# Refining a minibinder against a Rothia terrae DUF393 protein

The target was the DUF393 domain-containing protein from Rothia terrae.

Target sequence: MKPAFTGALLYDPDCGFCQKCASFAQRHFDLIAEIAPAYPDDLVAYRIDRGRFARAIPYVTEERQLAYGALAIGLALKTSHRRLIRGLGAVLISTPVRPIAERVYDWVSRNRYRMPGASDSCAL

Starting binder sequence: PLPGESEEEYRERPTYEPSKNMLLMMFRAVREVPKSLSLKELKIYKRLLEFIFFVLLDIVDDPETKKLIKEEKKKILKEIDKHIKKKEAQ

Predicted complex (target, then binder):
């Protein structure tokens, strides 16, 4: 049993683009929240719906609540040790910005398999 | 690793090839969204992008990737200004 759950942003390990985004975030964003691949046992444990997971990245908060998509990303960014990254997270989920952020996220999500980086260029 | 890059340089570079591909996709998405935004949304979007570019240039340390980000920033902000001017003239 973990003594303290800090929240988790759970990416699809079968998605090459998603792995690259996760690696970038792990390297640069310095989040208190975990960035981790979502395996079948994790989806069950966190009560994440498979259909929603297929469409948008989930964030499980410290209180075990679920958020998806740009909201999930913004909430996870707000856990950063870095003020600049926390600020970006707060902006992304703000009322005037969030609809725009969700539009960008939806475009990226629909096209993530069409990018050169989605191929097996980083197979190892 | 990148062509001509040593294994030592590769291990020291956290954001080279994978980050470039990710950034290129994001820049593509950024250019598509303005076509569907209102004038009010475009002005908000411009401010958001200025902040995002500032964040990217702060966190990315690879010189070639920084150059790409600076070049794309200039192009994208210029394109958004054109969308804003077009909507203001209507």
């Amino acid at each position: 049993m973990k003594p303290a759950f800090t929240g988790a942003l759970l990416y699809d390990p079968d998605c090459g683009f998603c792995q690259k985004c996760a690696s970038f975030a792990q390297r640069h964003f310095d989040l208190i929240a975990e960035i981790a691949p979502a395996y079948p046992d994790d989806l069950v444990a966190y009560r994440i719906d498979r259909g929603r997971f297929a469409r948008a990245i989930p964030y499980v908060t410290e209180e075990r609540q679920l958020a998806y998509g740009a909201l999930a990303i913004g909430l996870a960014l707000k856990t950063s040790h870095r003020r600049l990254i926390r600020g970006l997270g707060a902006v992304l989920i703000s009322t005037p910005v969030r609809p725009i952020a969700e539009r960008v996220y939806d475009w990226v999500s629909r096209n993530r398999y069409r990018m050169p980086g989605a191929s097996d260029s980083c197979a190892l | 690793p990148l062509p001509g890059e040593s294994e030592e340089e590769y291990r020291e570079r956290p954001t080279y090839e994978p980050s470039k591909n990710m950034l290129l996709m994001m820049f593509r998405a950024v250019r598509e969204v303005p076509k569907s935004l209102s004038l009010k949304e475009l002005k908000i979007y411009k401010r958001l992008l200025e902040f995002i570019f500032f964040v990217l240039l702060d966190i990315v340390d690879d010189p070639e990737t920084k150059k790409l980000i600076k070049e794309e920033k200039k192009k994208i902000l210029k394109e958004i200004d054109k969308h804003i001017k077009k909507k203001e003239a209507q």

All structures, and every verdict on whether a substitution helped, hurt or preserved binding, were computed rather than measured.

## 1. Met22→Leu, Ala29→Gln and Glu32→Gln

In the starting binder, which served as the first parent, Met22 lay against target Phe17, Cys21 and Phe24, while Ala29 and Glu32 touched target Trp107. Predicted binding was essentially unchanged, and the parent was kept.

The binder shifted, with Leu22 trading target Phe24 for Lys20 and Gln29 hydrogen-bonding to target Trp107. Binder Arg28 lost that tryptophan, so gains and losses may have cancelled.

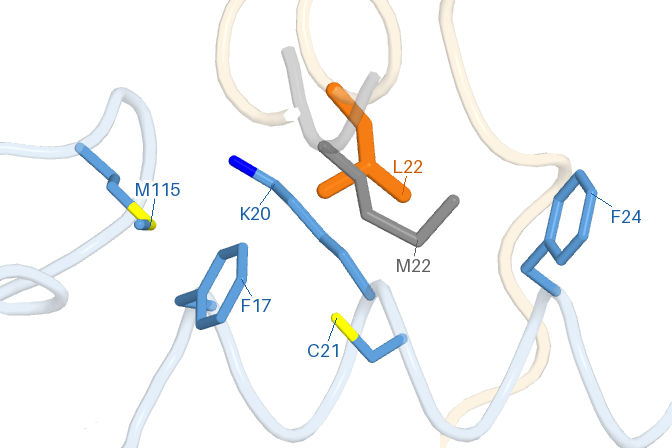
Met22→Leu near target Phe17, Cys21 and Phe24, with the old side chain gray, the new one orange and target residues blue. The close-ups each come from a single predicted structure, whose polar contacts are dashed; the description keeps to bonds found in a majority of the models.

## 2. Pro14→Ile, Glu41→Gly and Phe54→Arg

Pro14, in the binder's first helix, grazed target Arg27. In its second helix, Glu41 and Phe54 rested on target Ile100 and Leu84, respectively. The mutant ranked far worse than the parent.

No reliable binding arrangement emerged. Glycine may have destabilized the helix, or arginine may have suited the nonpolar leucine poorly, but these effects were not separated.

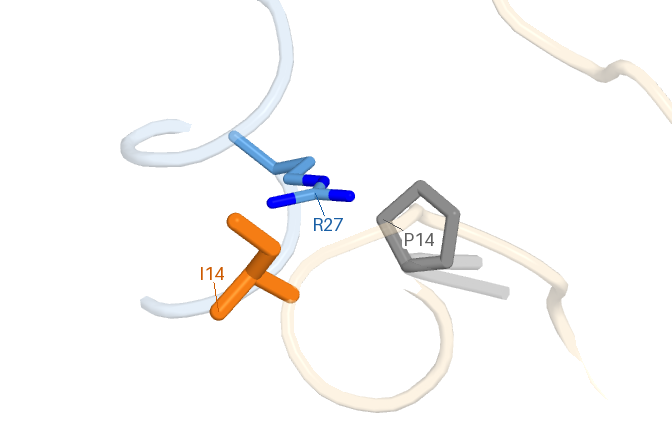
Pro14→Ile near target Arg27, overlaid on the parent's pose.

## 3. Met22→Gln, Ser36→Arg and Asp58→Leu

Binder Met22 covered the target's Phe17 patch, Ser36 brushed target Arg103, and Asp58 formed a salt bridge with target Arg82. Predicted binding was sharply reduced.

The binder could not be placed with confidence. Each substitution had a plausible cost: a polar group on a hydrophobic patch, a positive charge near another, or a lost salt bridge.

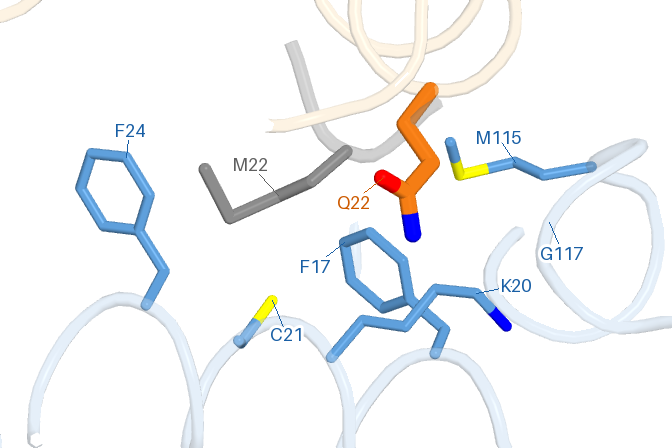
Met22→Gln near target Phe17, Cys21 and Phe24, overlaid on the parent's pose.

## 4. Pro18→Ala and Tyr45→Glu

Binder Pro18 had no consistent partner, whereas Tyr45 leaned on target Ile100. Together, the substitutions were predicted to weaken binding greatly.

The modelled complex was too uncertain to interpret. Glu45 was the likelier cause, since it put a charge where an aromatic ring had covered a hydrophobic side chain.

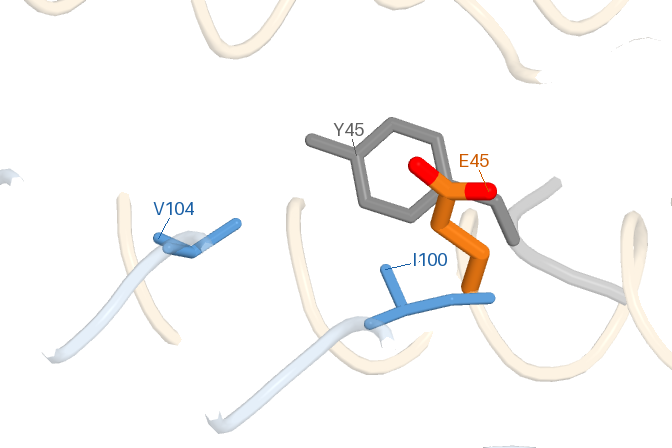
Tyr45→Glu with target Ile100 and Val104.

## 5. Leu48→Met and Ile59→Ser

In the binder's second helix, Leu48 touched target Val97, and Ile59 met target Phe24, His28 and Phe29. This mutant ranked about level with the parent and was not adopted.

Met48 reached further, adding target Leu92, Ile100 and Ala101. Ser59 kept a backbone hydrogen bond to target His28 but lost the phenylalanines. Better packing at one site may have offset poorer packing at the other.

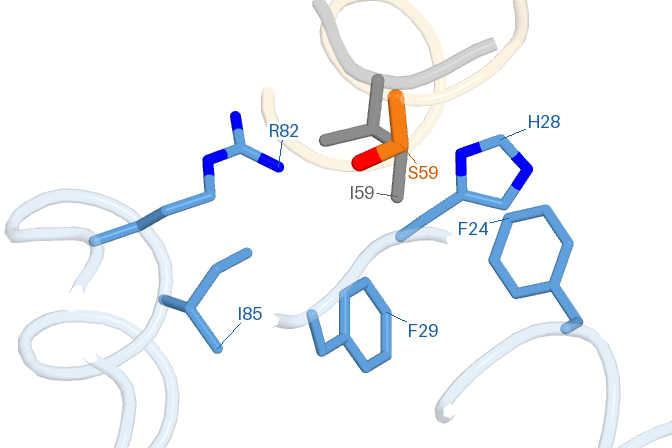
Ile59→Ser with target Phe24, His28 and Phe29.

## 6. Ala29→Lys and Leu48→Lys

Binder Ala29 sat against target Trp107, and binder Leu48 against target Val97. With lysine at both positions, the design ranked much worse.

It had no dependable docked position. Burying a charge without a partner is costly, which probably made one or both lysines unsuitable for these nonpolar surfaces.

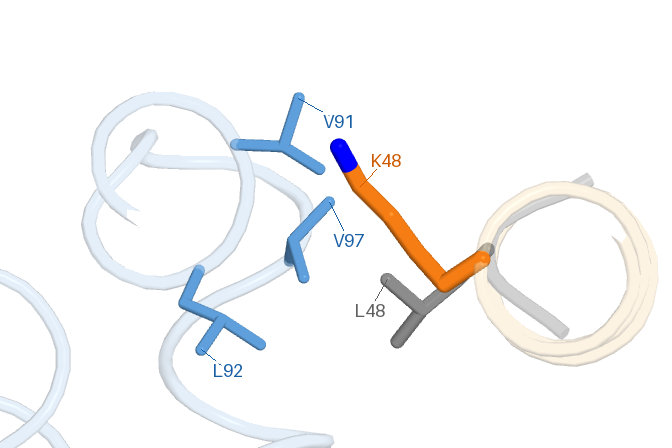
Leu48→Lys near target Val91, Leu92 and Val97, overlaid on the parent's pose.

## 7. Glu32→Arg, Leu37→Ile and Ile59→Arg

Binder Glu32 touched target Trp107, the loop residue Leu37 skimmed target Ile100 and Arg103, and Ile59 occupied the aromatic patch around target His28. Predicted binding was greatly reduced.

The binder docked differently, with Arg32 disengaged and Arg59 beside target Trp107 and Arg112, near the like charge of target Arg114. The added positive charges may have disfavored the original arrangement on this arginine-rich surface.

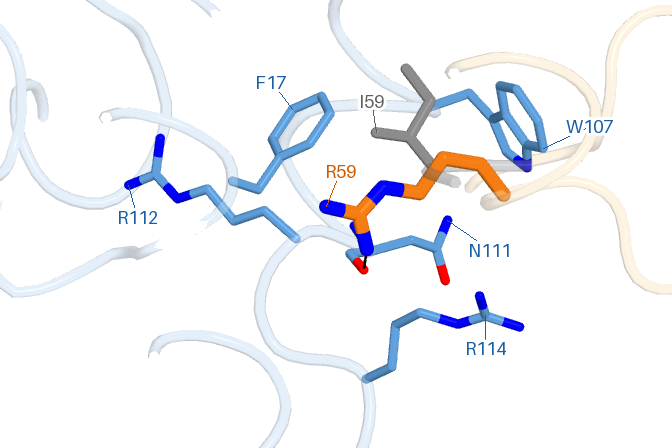
Ile59→Arg near target Trp107, Arg112 and Arg114, with the parent overlaid on the mutant's pose.

## 8. Met22→Trp

This substitution enlarged the binder residue facing target Phe17, Cys21 and Phe24. It made no appreciable difference to predicted binding, so the parent stayed.

Trp22 exchanged target Phe24 for Lys20, as leucine had, while binder Leu56 picked up that phenylalanine. The site appeared to accept hydrophobic residues of different sizes without rewarding bulk.

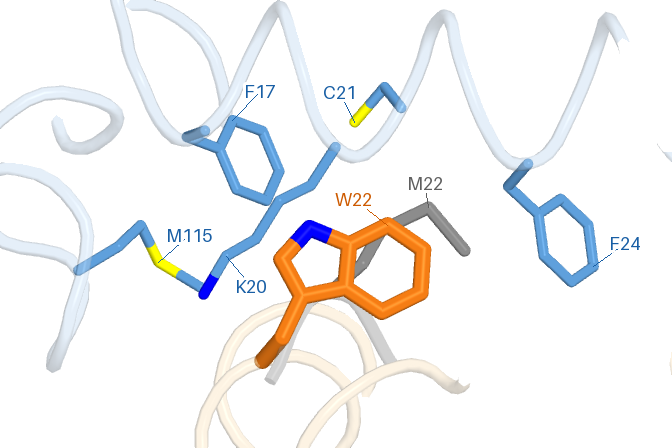
Met22→Trp with target Phe17, Lys20, Cys21 and Phe24.

## 9. Pro14→Ile

Binder Pro14, only marginally in contact with target Arg27, was now replaced alone. The mutant ranked better and became the parent.

Ile14 made no persistent target contact, although binder Leu56 gained one with target Phe24. Removing a proline may have regularized the first helix, an indirect benefit. The result also pointed to Gly41, Arg54 or both as the trouble in mutant 2.

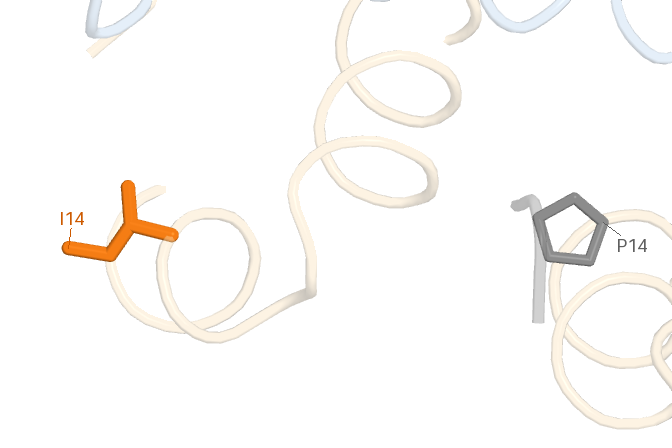
Pro14→Ile, with the earlier binder overlaid on the mutant's pose.

## 10. Arg11→Glu, Pro34→Gly and Val55→Ala

Binder Arg11 and Pro34 had no regular target contacts, while Val55 touched target Leu84. Predicted binding was improved, and all three substitutions were carried forward.

Ala55 still reached target Leu84, and Glu11 and Gly34 remained unengaged. Binder Val33 and Ile59 gained target Trp107 and Ile85, respectively, while Leu37 lost target Arg103. The helices may have settled more favorably, but no single substitution could be credited.

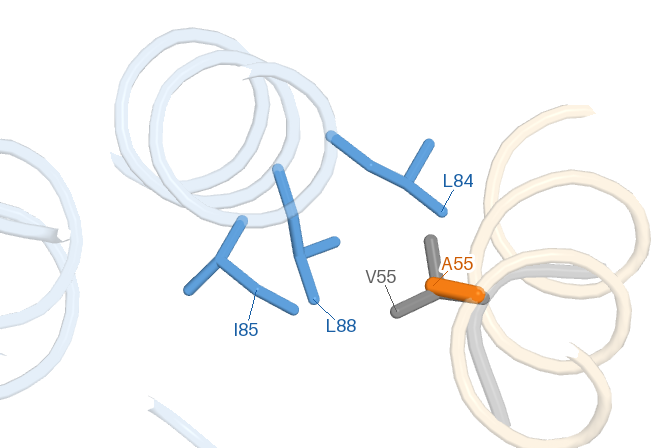
Val55→Ala with target Leu84, Ile85 and Leu88.

## 11. Glu32→Ser and Phe51→Tyr

Binder Glu32 bordered target Trp107, and Phe51 lay across target Leu84, Gly87, Leu88 and Val91. The ranking hardly moved, leaving the parent in place.

Both new residues kept those contacts, and Tyr51 added hydrogen bonds to the backbone of target Leu84 and Leu88. These perhaps only repaid the cost of removing its hydroxyl from water. Binder Val33 also lost target Trp107.

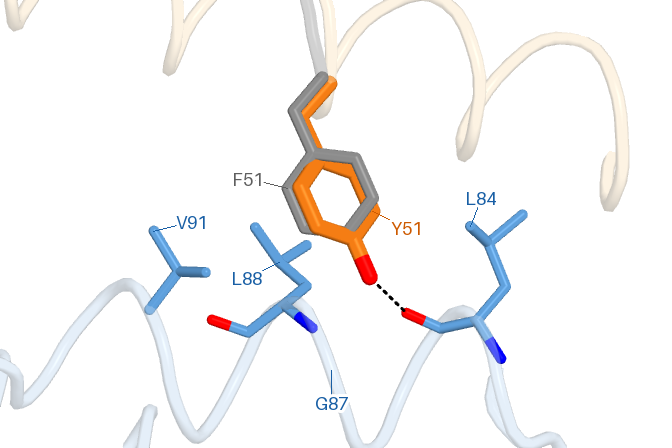
Phe51→Tyr with target Leu84, Gly87, Leu88 and Val91.

## 12. Val60→Tyr

Val60, in the loop after the binder's second helix, touched target Phe24. Predicted binding was about the same with tyrosine, and valine was retained.

Tyr60 met the same ring, but binder Met22 lost target Cys21 and Phe24, and Pro18 lost target Lys20. The larger residue seemed to rearrange local packing without improving it.

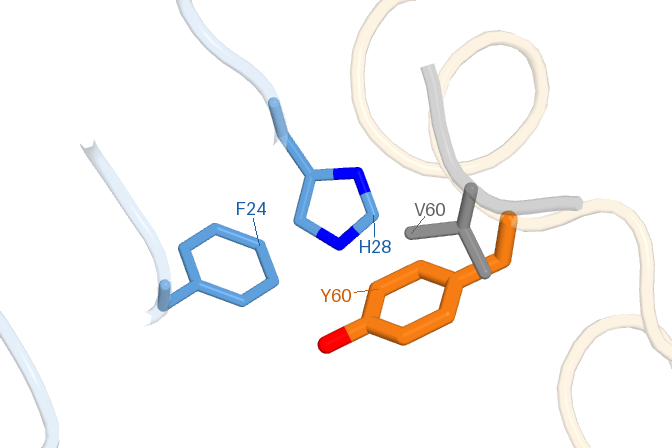
Val60→Tyr with target Phe24 and His28.

## 13. Ile52→Arg

Ile52, in the binder's second helix, made only glancing contact with target Leu88. This lone substitution was predicted to weaken binding severely.

No trustworthy pose was found. Losing so slight a contact hardly explained the result; more likely, arginine disturbed the binder's own packing or brought a charge into the hydrophobic interface.

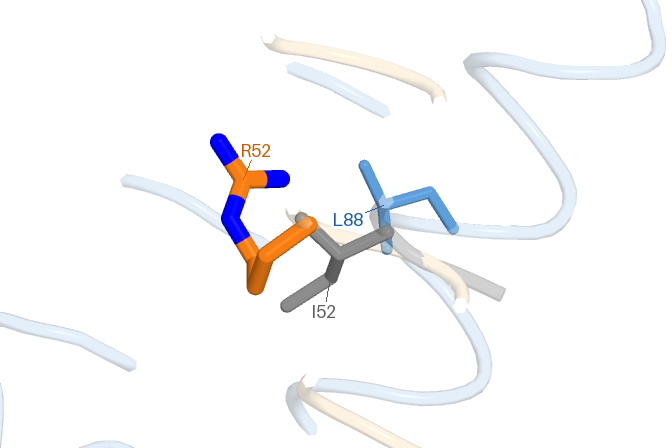
Ile52→Arg near target Leu88, overlaid on the parent's pose.

## 14. Leu2→Phe, Met22→Phe and Met26→His

Binder Leu2 touched target Trp107 and Met115, Met22 covered the target's Phe17 patch, and Met26 met target Phe17 and Val108. The mutant ranked alongside the parent and was set aside.

Phe2 traded target Met115 for Arg114, Phe22 picked up that methionine, and His26 kept its predecessor's partners. Rings were apparently tolerated here, with no net advantage.

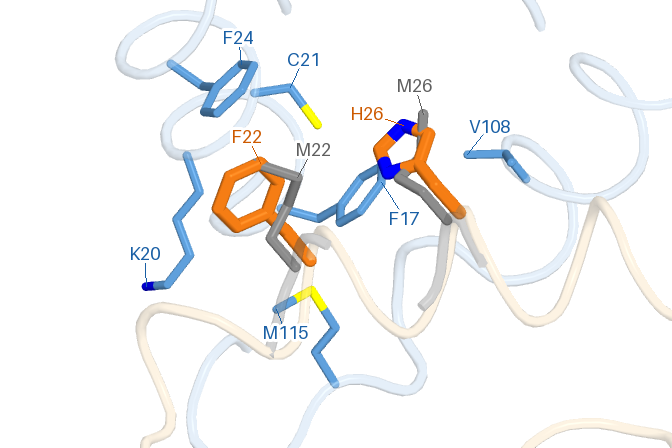
Met22→Phe and Met26→His with target Phe17, Phe24, Val108 and Met115.

## 15. Tyr45→Ala

In the parent, Tyr45 covered target Ile100 and Val104. Shortening it to alanine reduced predicted binding.

Ala45 scarcely reached target Ile100 and no longer met Val104. This isolated substitution suggested that the large side chain supplied useful hydrophobic coverage, consistent with the result for glutamate in mutant 4.

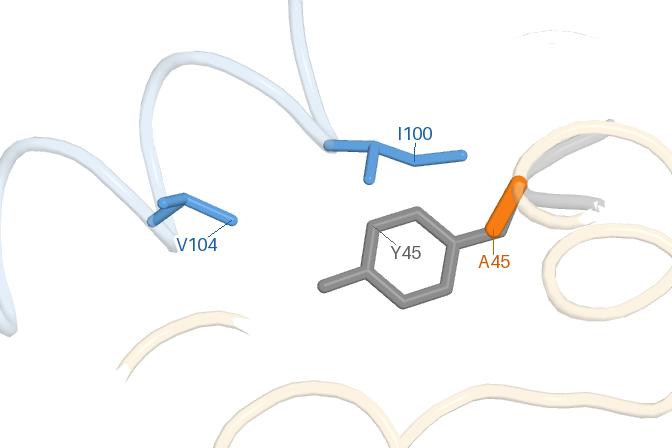
Tyr45→Ala with target Ile100 and Val104.

## 16. Pro3→Trp, Phe51→Val and Asp58→Glu

Binder Pro3 touched target Trp107, Asn111 and Arg114, Phe51 lay along the target's Leu84 helix, and Asp58 paired with target Arg82. Predicted binding was effectively unchanged, and the parent remained.

Trp3 disengaged, Val51 only brushed target Leu88, and Glu58 lacked the salt bridge. Binder Ile44 gained target Val97, but the contacts did not explain why so much loss was tolerated.

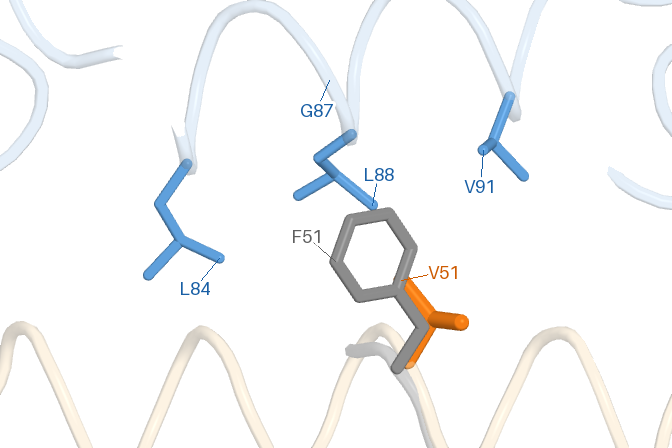
Phe51→Val with target Leu84, Gly87, Leu88 and Val91.

## 17. Met25→Phe and Val33→Leu

Along the binder's first helix, Met25 contacted target Phe17, Asn111 and Met115, and Val33 contacted target Arg103, Val104 and Trp107. The mutant ranked worse.

Phe25 added target Trp107, Val108 and Arg112, yet Leu33 lost target Trp107 and binder Tyr45 lost target Val104. Extra bulk may have propped the helices apart, so broader contact at one position did not mean a better overall fit.

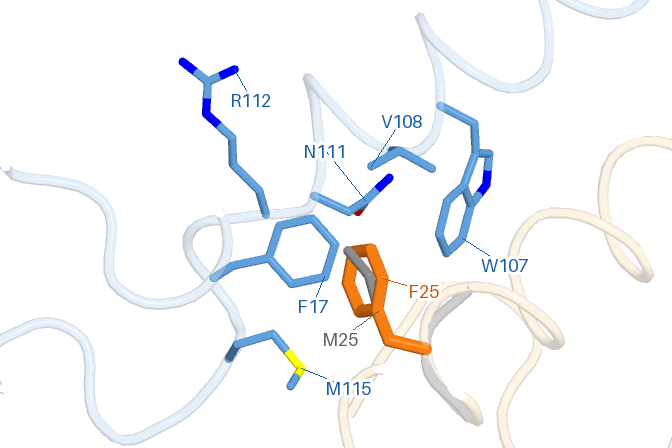
Met25→Phe with target Phe17, Trp107, Val108 and Met115.

## 18. Ala29→Tyr, Val33→Tyr and Tyr45→Val

Binder Ala29 and Val33 both met target Trp107, while Tyr45 spanned target Ile100 and Val104. A large reduction in predicted binding followed.

In a shifted pose, Tyr29 only grazed target Trp107, Tyr33 lost target Arg103 and Val104, and Val45 hardly reached target Ile100. Crowding beside the tryptophan probably compounded the loss of coverage at binder position 45.

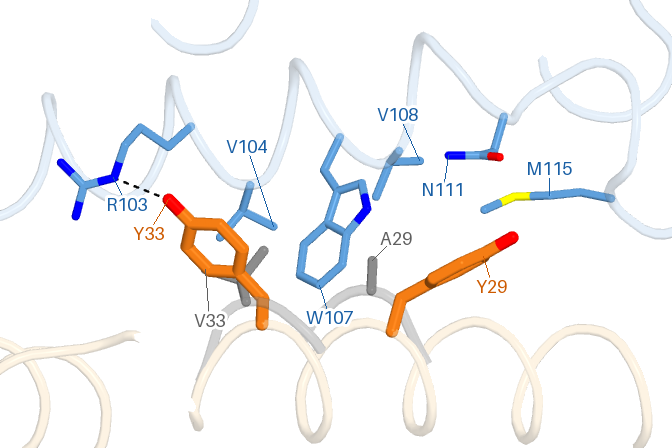
Val33→Tyr and Ala29→Tyr with target Arg103, Val104 and Trp107.

## 19. Pro18→Phe and Lys20→Tyr

Binder Pro18 touched target Lys20, while the binder's own Lys20 had no stable target contact. The pair was predicted to strengthen binding, and both substitutions were kept.

Phe18 lay against target Lys20, Cys21 and Phe24, whereas Tyr20 found no steady partner. Binder Met25, Ile44 and Leu48 gained target Trp107, Val97 and Leu92, respectively, as the binder's N-terminal loop lost contacts. Replacing a helical proline with a well-placed ring was a plausible cause, although Phe18 was not tested alone.

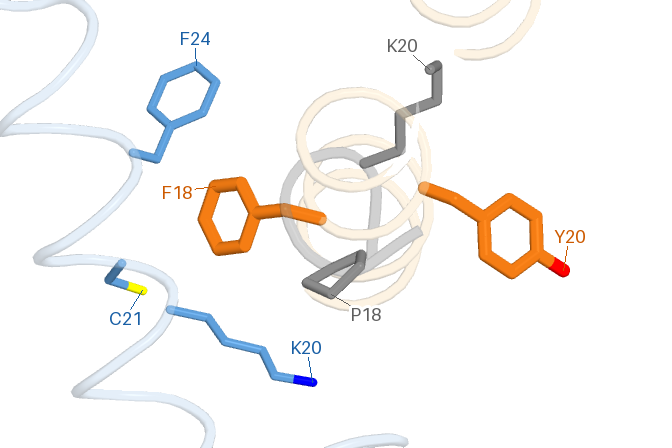
Pro18→Phe and Lys20→Tyr with target Lys20, Cys21 and Phe24, the earlier binder overlaid on the mutant's pose.

## The final design and what the predictions favored

Mutant 19 was the best overall, ranking far better than the start, with a confidently predicted interface. It carried Arg11→Glu, Pro14→Ile, Pro18→Phe, Lys20→Tyr, Pro34→Gly and Val55→Ala. In its model, binder Glu11 formed a salt bridge with target Arg27 and Ile14 rested against the same arginine, contacts not evident when those residues were introduced.

Final binder sequence: PLPGESEEEYEERITYEFSYNMLLMMFRAVREVGKSLSLKELKIYKRLLEFIFFALLDIVDDPETKKLIKEEKKKILKEIDKHIKKKEAQ

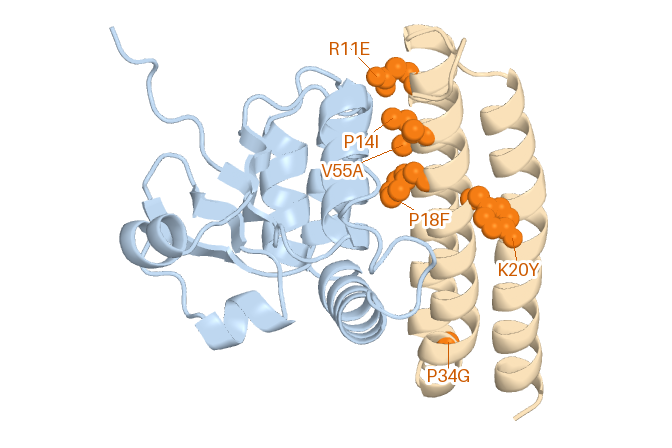
The final complex, with the target pale blue, the binder pale orange and side chains that differ from the start shown as orange spheres.

The predictions favored a largely hydrophobic face spread across two binder helices. On the first, this meant an aromatic residue at position 18 against target Cys21 and Phe24, with flexible Met25 and compact Ala29 and Val33 around target Trp107. Position 22 accepted varied hydrophobic residues. Every improvement also removed a proline from this helix, although only Pro14→Ile was tested alone.

On the second helix, the predictions favored a large aromatic residue at position 45 over target Ile100 and Val104, and nonpolar residues at 44, 48 and 52. Binder Phe51 and Phe54 covered target Leu84, Asp58 paired with target Arg82, and Ile59 filled the patch around target His28, though positions 51, 58 and 59 tolerated some replacements in combination.

The changes to avoid, by these predictions, were shrinking binder Tyr45, crowding target Trp107 with several larger side chains, and putting charges in place of the binder's hydrophobic residues, even one as lightly engaged with the target as Ile52.